Biochemist: Which surface of this HEAT repeat domain-containing protein does the nanobody cover? Here are the sequences, each numbered straight through rather than by an antibody scheme.

Target: MNTDKRDELFDRLQHWFGDSEAANWNEYTTEQVAKGVLGAFTPTQWQRLGETLLSRPEYWQQRCAVSLGELRTPPAIALLKRLLADSPYLDVRIMAIYELDWAEAAIEQRYAPCIQEVMDNLCAEDIEPELHSLLNKAESARL

Starting nanobody: DVQLQASGGGSVQAGGSLRLSCVASQNISKFILLGWYRQVPGSQRERVALIFLGRTRLAGSVEGRFTISRDNAKNSIYLQMNNLKPEDSAVYYCRAYDSSTYWGQGTQVTVSS

Modelled complex:
């Protein structure tokens, strides 16, 4: 058994996110994972998360997205942008937009098309201010 | 498909409290977004409170006075409203979202001076 503490921290992340969508998830669990687990990640552990995140089940990506948004550090913001651009799940991409907007993250112009794509898949009454706000920010960005 | 029944509205004097309830016909644990919205006649519906899969967010005008919560065992979401003000008077609607949006029928809150 590998006793490297960093490997065990990644296993704790996986334990928190669980193995089924039936697990109870709430604001307390989000804060515990963000501050107690993700906040202690090394660059190697962030890289490992980035390499596996998009292949995880939808519920796992959802729990990851809200935890990344609670943490709001540069590596967390970078992974939220990956979820926005590349997640196969519309609900995860929507969650990434909310979390990026709430974090007041800077966002590059190249993300405007994928934000627009998410909005195009929603009824007009379901498009909330966060989606418009992040789109406008991306469209106005220099990069 | 999913039906939401809102209740708990009524008339109260400024400074009072009310607790709104919204009961779903099915399991609410699957929804990524649960929320309370309010509307005054002639105005757009505005978001008051949101549970977003483990995050809560309140409108600035109600932060510190309102609390949103849920009870999965009872398929219910709640809005605890404290220190109510006349400007909180509105019809309050609950919402649930998971690929589709479901709205409750609304419950009237009236706060008098």
């Amino acid at each position: 058994m590998n006793t490297d503490k960093r490997d065990e921290l990644f296993d704790r992340l996986q334990h928190w996110f669980g193995d089924s969508e039936a697990a109870n998830w709430n604001e307390y669990t989000t804060e515990q994972v963000a501050k107690g687990v993700l906040g202690a990640f090394t660059p190697t552990q962030w890289q490992r998360l980035g390499e596996t995140l998009l292949s995880r089940p939808e519920y796992w990506q959802q729990r990851c997205a809200v935890s990344l948004g609670e943490l709001r550090t540069p590596p967390a913001i970078a992974l939220l942008k990956r979820l926005l651009a590349d997640s196969p799940y519309l609900d995860v991409r929507i969650m990434a937009i909310y979390e990026l907007d709430w974090a007041e993250a800077a966002i590059e112009q190249r993300y405007a098309p994928c934000i627009q794509e998410v909005m195009d898949n929603l009824c007009a009454e379901d498009i909330e201010p966060e989606l418009h706000s992040l789109l406008n920010k991306a469209e106005s960005a220099r990069l | 498909d999913v039906q939401l029944q809102a209740s708990g509205g009524g008339s109260v004097q400024a400074g009072g409290s009310l607790r709104l309830s919204c009961v779903a016909s099915q399991n609410i644990s699957k929804f990524i977004l649960l929320g309370w919205y309010r509307q005054v006649p002639g105005s757009q519906r505005e978001r008051v409170a949101l549970i977003f899969l483990g995050r809560t967010r309140l409108a600035g005008s109600v932060e510190g006075r309102f609390t949103i919560s849920r009870d999965n065992a009872k398929n219910s979401i709640y809005l605890q409203m404290n220190n109510l003000k006349p400007e909180d008077s509105a019809v309050y609607y609950c919402r649930a979202y998971d690929s589709s949006t479901y709205w409750g029928q609304g419950t009237q809150v009236t706060v008098s001076s």

Structural biologist: A face of helices and loops. The target's Val66, Met95, Tyr98 and Trp102 form a hydrophobic patch among acidic residues such as Glu70, Asp91, Glu99, Asp126 and Glu128. All structures and binding effects here are computed, with no binder made or tested.

Biochemist: Swaps are in the binder, so take their contact partners as the target's unless we say otherwise. The first candidate combines S29Y in CDR1 and T101S in CDR3. Ser29 has no steady contact, and Thr101 hydrogen-bonds to Asp126.

Structural biologist: Predicted binding is stronger, making this the incumbent. Tyr29 packs against Ala22 and Ser101 keeps the hydrogen bond, though binder Thr56 loses Glu27. The added packing may help, but neither swap can be credited alone.

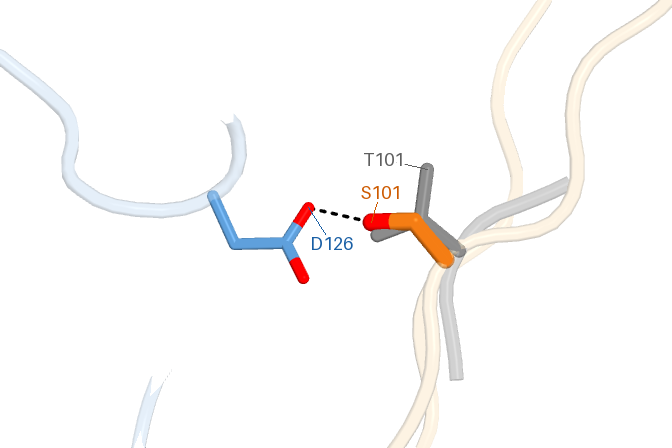
T101S beside target Asp126, with the old side chain gray, the new one orange and target residues blue. In every panel, a dashed line is a polar contact in that particular model; some don't hold up in repeat predictions, and the text doesn't count them.

Biochemist: What about R55F in CDR2? Arg55 forms salt bridges with Glu70 and Glu99, near the like-charged Arg72.

Structural biologist: It ranks far lower. No reliable pose emerges, so I can't describe new contacts. Presumably a neutral ring cannot replace a cation between two carboxylates.

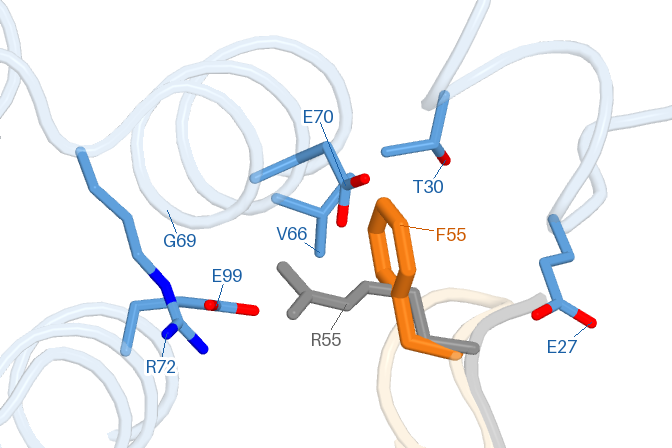
R55F overlaid on the incumbent's pose, near target Glu70, Arg72 and Glu99.

Biochemist: Next door, Gly54 makes a backbone-to-backbone hydrogen bond with Glu27. How does G54R fare?

Structural biologist: It is predicted to destabilize the complex severely. Arg54 lies against Glu27 without that bond, and binder Phe52 and Leu53 lose Val66 and Arg63, respectively. A bulky side chain probably displaces the loop.

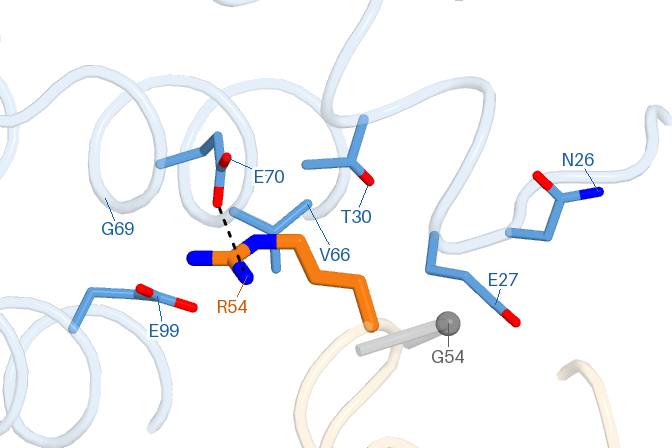
G54R with target Asn26, Glu27 and Thr30.

Biochemist: In CDR3, Asp98 sits near another negative charge, Asp91. And D98K?

Structural biologist: Predicted affinity increases, and this becomes the incumbent. Lys98 only grazes Asp91, so the gain may come from removing a short side chain that holds its negative charge awkwardly close.

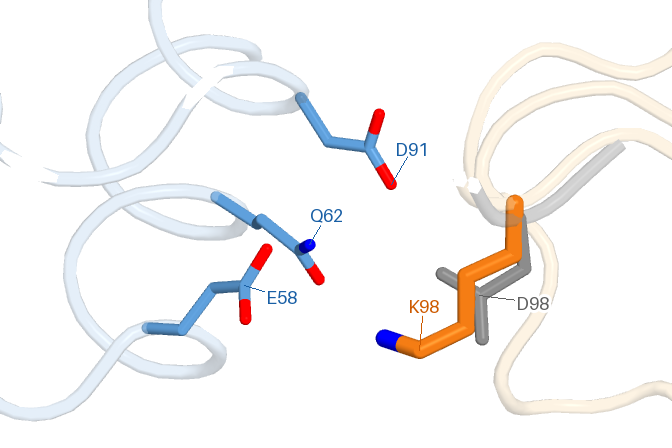
D98K with target Glu58, Gln62 and Asp91.

Biochemist: Now I32N with G54W. Ile32, in CDR1, rests on Gln62, Asp91 and Met95, while Gly54 has its backbone bond to Glu27.

Structural biologist: Predicted binding is much weaker. Asn32 hydrogen-bonds to Gln62 and Asp91 but leaves Met95. Trp54 packs along Trp25, Asn26 and Glu27 and bonds to the Trp25 backbone, while binder Leu53 and Arg70 lose their hold on Trp25. Crowding is plausible, but this candidate can't apportion the blame.

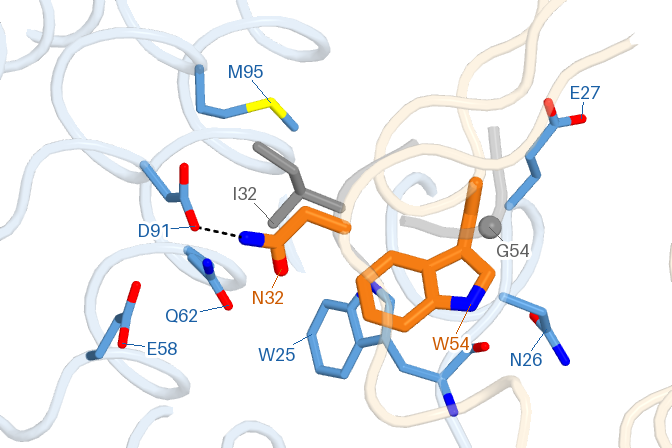
I32N and G54W with target Trp25, Glu27, Gln62, Asp91 and Met95.

Biochemist: Ser99 in CDR3 hydrogen-bonds to Asp91 through both backbone and side chain. What does S99P do?

Structural biologist: It is expected to hurt. Pro99 touches Leu90 and Asp91, but has neither an amide hydrogen nor a hydroxyl to donate, which likely explains the cost.

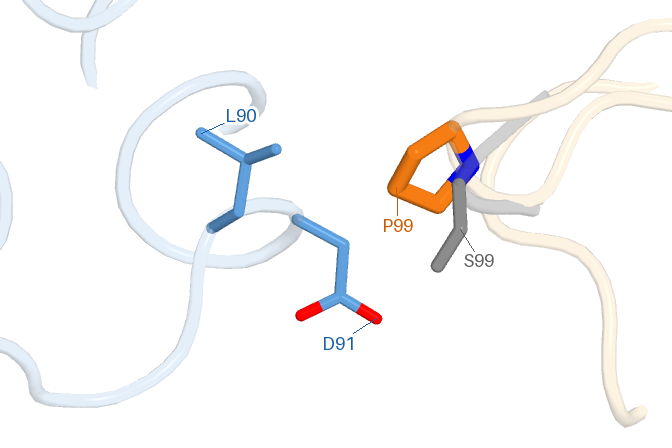
S99P with target Leu90 and Asp91.

Biochemist: Then F52L in CDR2, where Phe52 contacts Val66, Met95, Tyr98, Glu99 and Trp102.

Structural biologist: That is predicted to stabilize the complex, giving a new incumbent. Leu52 keeps the same partners. Binder Leu50 gains Tyr98 and binder Lys98 gains a salt bridge to Glu58, although Gly54 loses its backbone bond. The smaller side chain may let the surfaces settle together better.

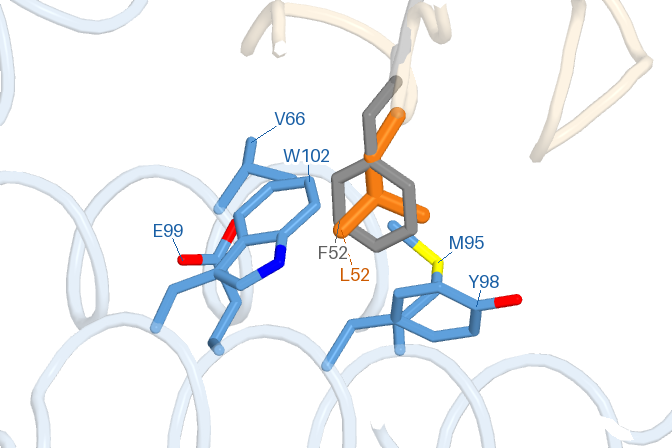
F52L among target Val66, Met95, Tyr98, Glu99 and Trp102.

Biochemist: Tyr29 now lies against Glu21 and Ala22. Does Y29I matter?

Structural biologist: Predicted affinity is about the same, so the incumbent stays. Ile29 merely brushes Glu21, Ala22 and Ala23, and binder Thr56 loses a hydrogen bond to Glu27 that the incumbent has regained. The ring's packing seems dispensable.

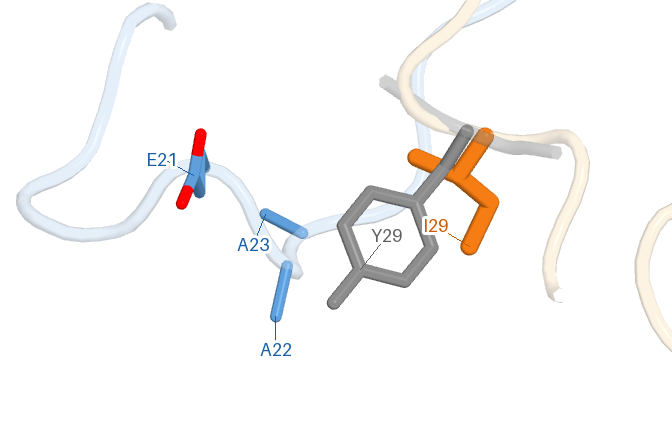
Y29I with target Glu21, Ala22 and Ala23.

Biochemist: Arg95 in CDR3 pairs with Asp126 and Glu128. What happens with R95E?

Structural biologist: Predicted affinity decreases. Both salt bridges vanish and Glu95 sits near Asp126, so attraction has probably turned into repulsion.

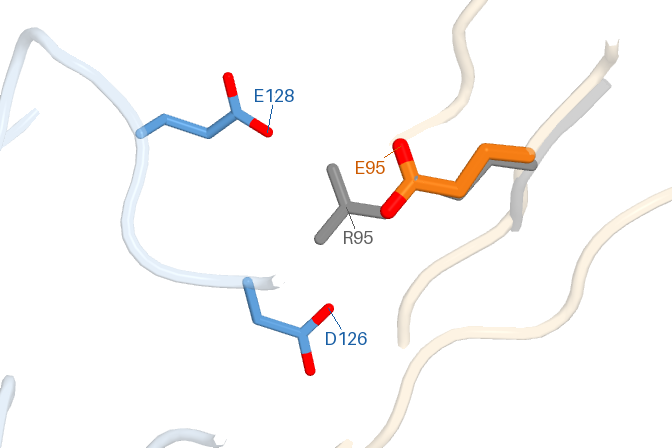
R95E with target Asp126 and Glu128.

Biochemist: And G54A? In this incumbent, Gly54 only skims Trp25, Asn26, Glu27, Thr30 and Val66.

Structural biologist: It ranks about level and isn't kept. Ala54 meets Asn26, while binder Thr56 loses its bond to Glu27. There appears to be room for a methyl group, with no net reward.

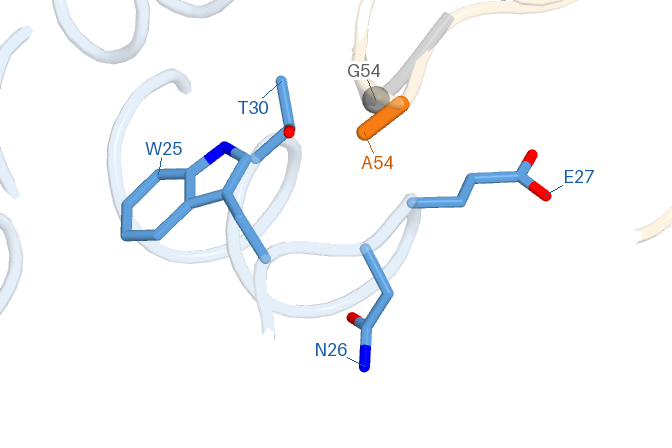
G54A with target Trp25, Asn26, Glu27 and Thr30.

Biochemist: Take Y29F together with R57K. Tyr29 touches Glu21 and Ala22, and Arg57 in CDR2 leans on Trp102.

Structural biologist: Predicted binding is essentially unchanged, and the incumbent holds. Both new residues keep those contacts, suggesting that neither the hydroxyl nor the guanidinium is essential.

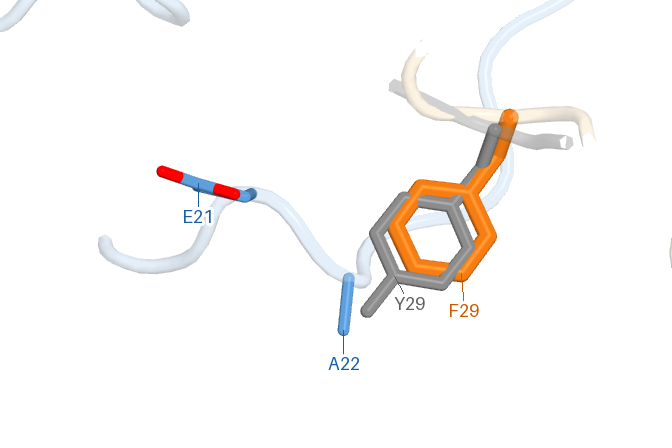
Y29F with target Glu21 and Ala22.

Biochemist: Lys98 now has salt bridges to Glu58 and Asp91. How about K98R?

Structural biologist: It is expected neither to help nor to hurt, so lysine stays. Arg98 keeps Glu58 and trades Asp91 for Glu21, apparently an even exchange.

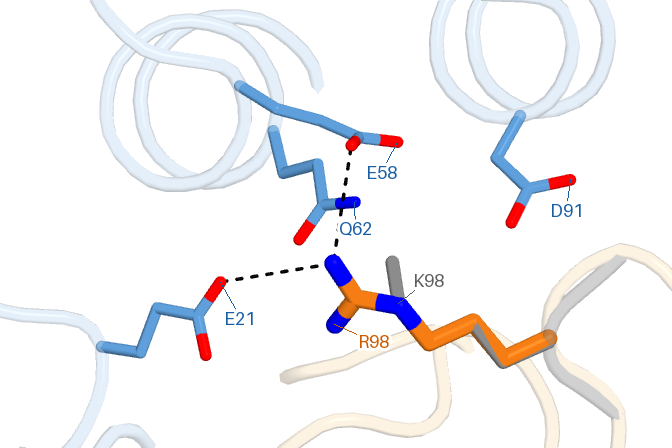
K98R with target Glu21, Glu58, Gln62 and Asp91.

Biochemist: Leu52 sits among Val66, Met95, Tyr98, Glu99 and Trp102. What of L52W?

Structural biologist: Predicted affinity decreases sharply. Trp52 hydrogen-bonds to Glu99 but loses Val66. Binder Leu50 comes off Tyr98, and binder Arg55 stops packing against Val66 and Glu99. New hydrogen bonds from binder Gly54 and Arg55 don't compensate, so the indole is probably too large.

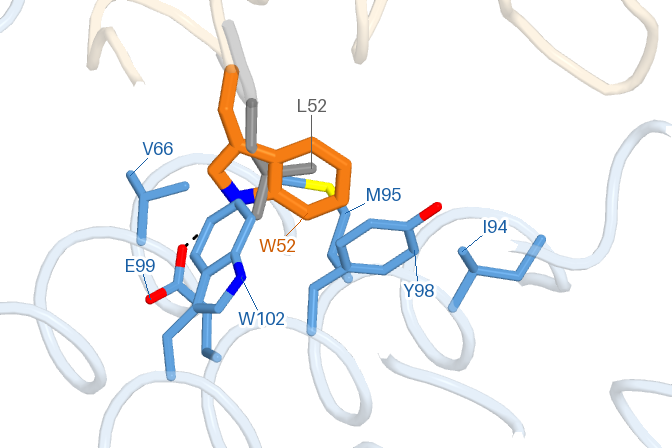
L52W among target Val66, Met95, Tyr98, Glu99 and Trp102.

Biochemist: And R95K, at the arginine bridging Asp126 and Glu128?

Structural biologist: The candidate ranks alongside the incumbent without replacing it. Lys95 makes both salt bridges, so positive charge seems to matter more than the group carrying it.

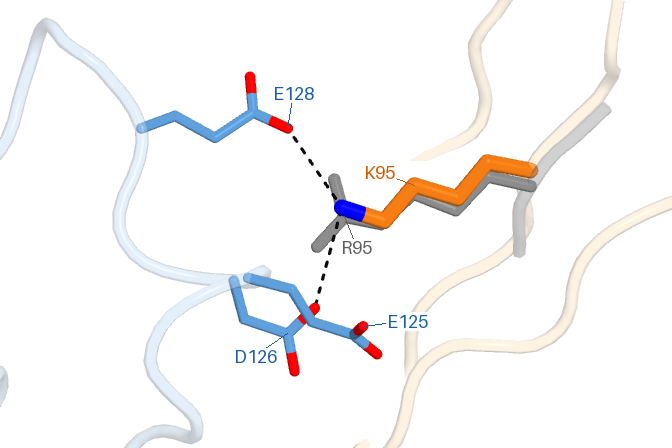
R95K with target Glu125, Asp126 and Glu128.

Biochemist: Besides its salt bridges to Glu70 and Glu99, Arg55 now lies against Thr30, Val66 and Trp102. What does R55I give?

Structural biologist: Weaker predicted binding. Ile55 retains Val66 and Trp102 but forfeits both bridges. As with phenylalanine, the missing charge is the likely problem, even with the repulsion from Arg72 gone.

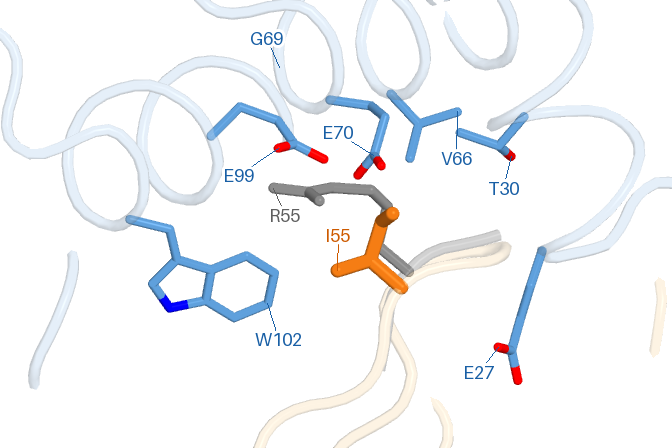
R55I with target Val66, Glu70, Glu99 and Trp102.

Biochemist: K98E reverses the charge that pairs with Glu58 and Asp91. What follows?

Structural biologist: Little change in predicted affinity, and the incumbent remains. Glu98 loses both bridges and sits near Asp91, so the contacts don't explain the tie. It warns against crediting the earlier D98K gain to positive charge.

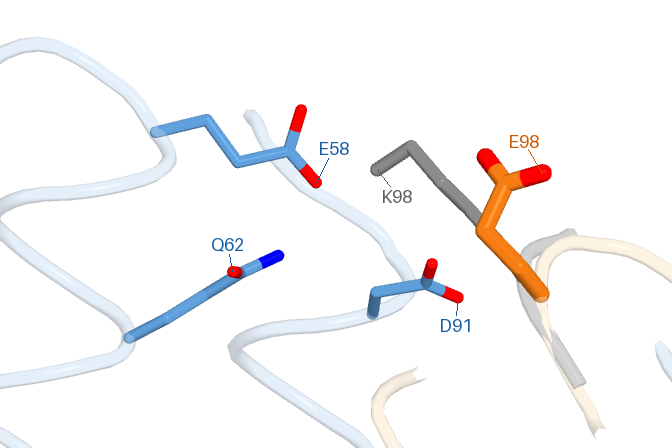
K98E with target Glu58, Gln62 and Asp91.

Biochemist: How does I32H compare, given Ile32's packing against Gln62, Asp91 and Met95?

Structural biologist: It ranks lower. His32 touches the same residues, but binder Arg47 loses packing on Glu128, Leu50 on Tyr98, and Thr56 its bond to Glu27. A flat, polar ring may seat less well than a branched hydrocarbon.

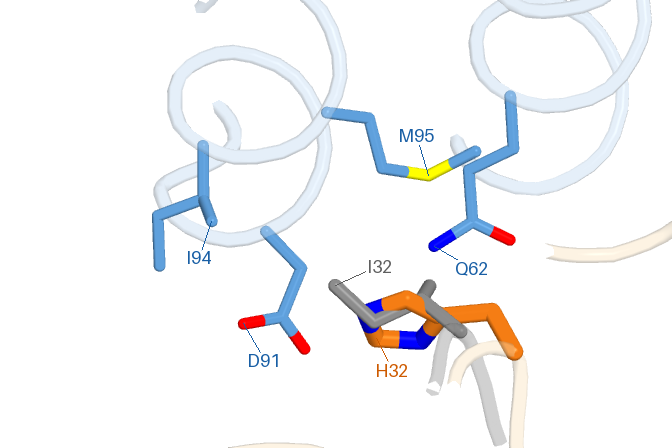
I32H with target Gln62, Asp91, Ile94 and Met95.

Biochemist: And I32N alone, replacing that same packing?

Structural biologist: It is predicted to destabilize the complex. Asn32 hydrogen-bonds to Gln62 and Asp91 but gives up Met95, and binder Leu50 loses Tyr98. Hydrophobic contact seems worth more here. The drop is milder than with G54W included, which implicates Trp54 too, although the incumbents differ.

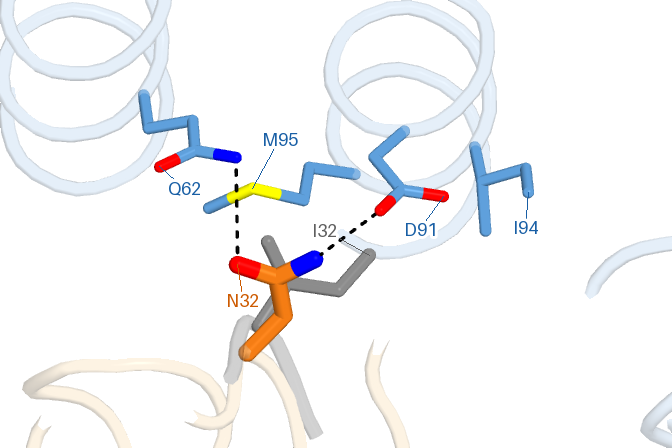
I32N with target Gln62, Asp91, Ile94 and Met95.

Biochemist: Which design comes out best overall?

Structural biologist: The one carrying S29Y, F52L, D98K and T101S. It ranks far higher than the start, with a confidently predicted interface.

Final nanobody: DVQLQASGGGSVQAGGSLRLSCVASQNIYKFILLGWYRQVPGSQRERVALILLGRTRLAGSVEGRFTISRDNAKNSIYLQMNNLKPEDSAVYYCRAYKSSSYWGQGTQVTVSS

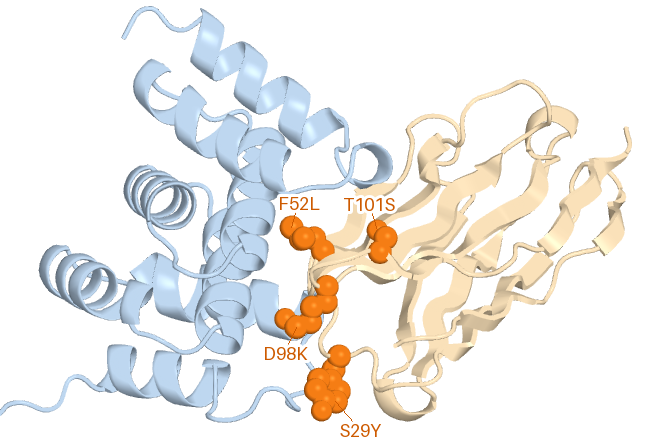
The final complex, with the target pale blue, the binder pale orange and the changed side chains as orange spheres.

Biochemist: So what does this target want from a binder?

Structural biologist: The predictions favor aliphatic side chains on its hydrophobic patch: binder Ile32 against Met95, and Leu52 between Val66, Tyr98 and Trp102. They favor cations at the acidic rim, with Arg55 facing Glu70 and Glu99, and arginine or lysine at 95 facing Asp126 and Glu128. Binder position 54 is best kept small, and Ser99 left to hydrogen-bond to Asp91. Framework Tyr37 and Arg47 also hold Glu128, though no candidate varies them.

Binder positions 29, 57 and 98 look more tolerant, although aspartate at 98 is disfavored. The predictions argue against polar residues at 32, aromatic bulk at 52, large side chains at 54, hydrophobic replacements at 55, an acid at 95 and proline at 99.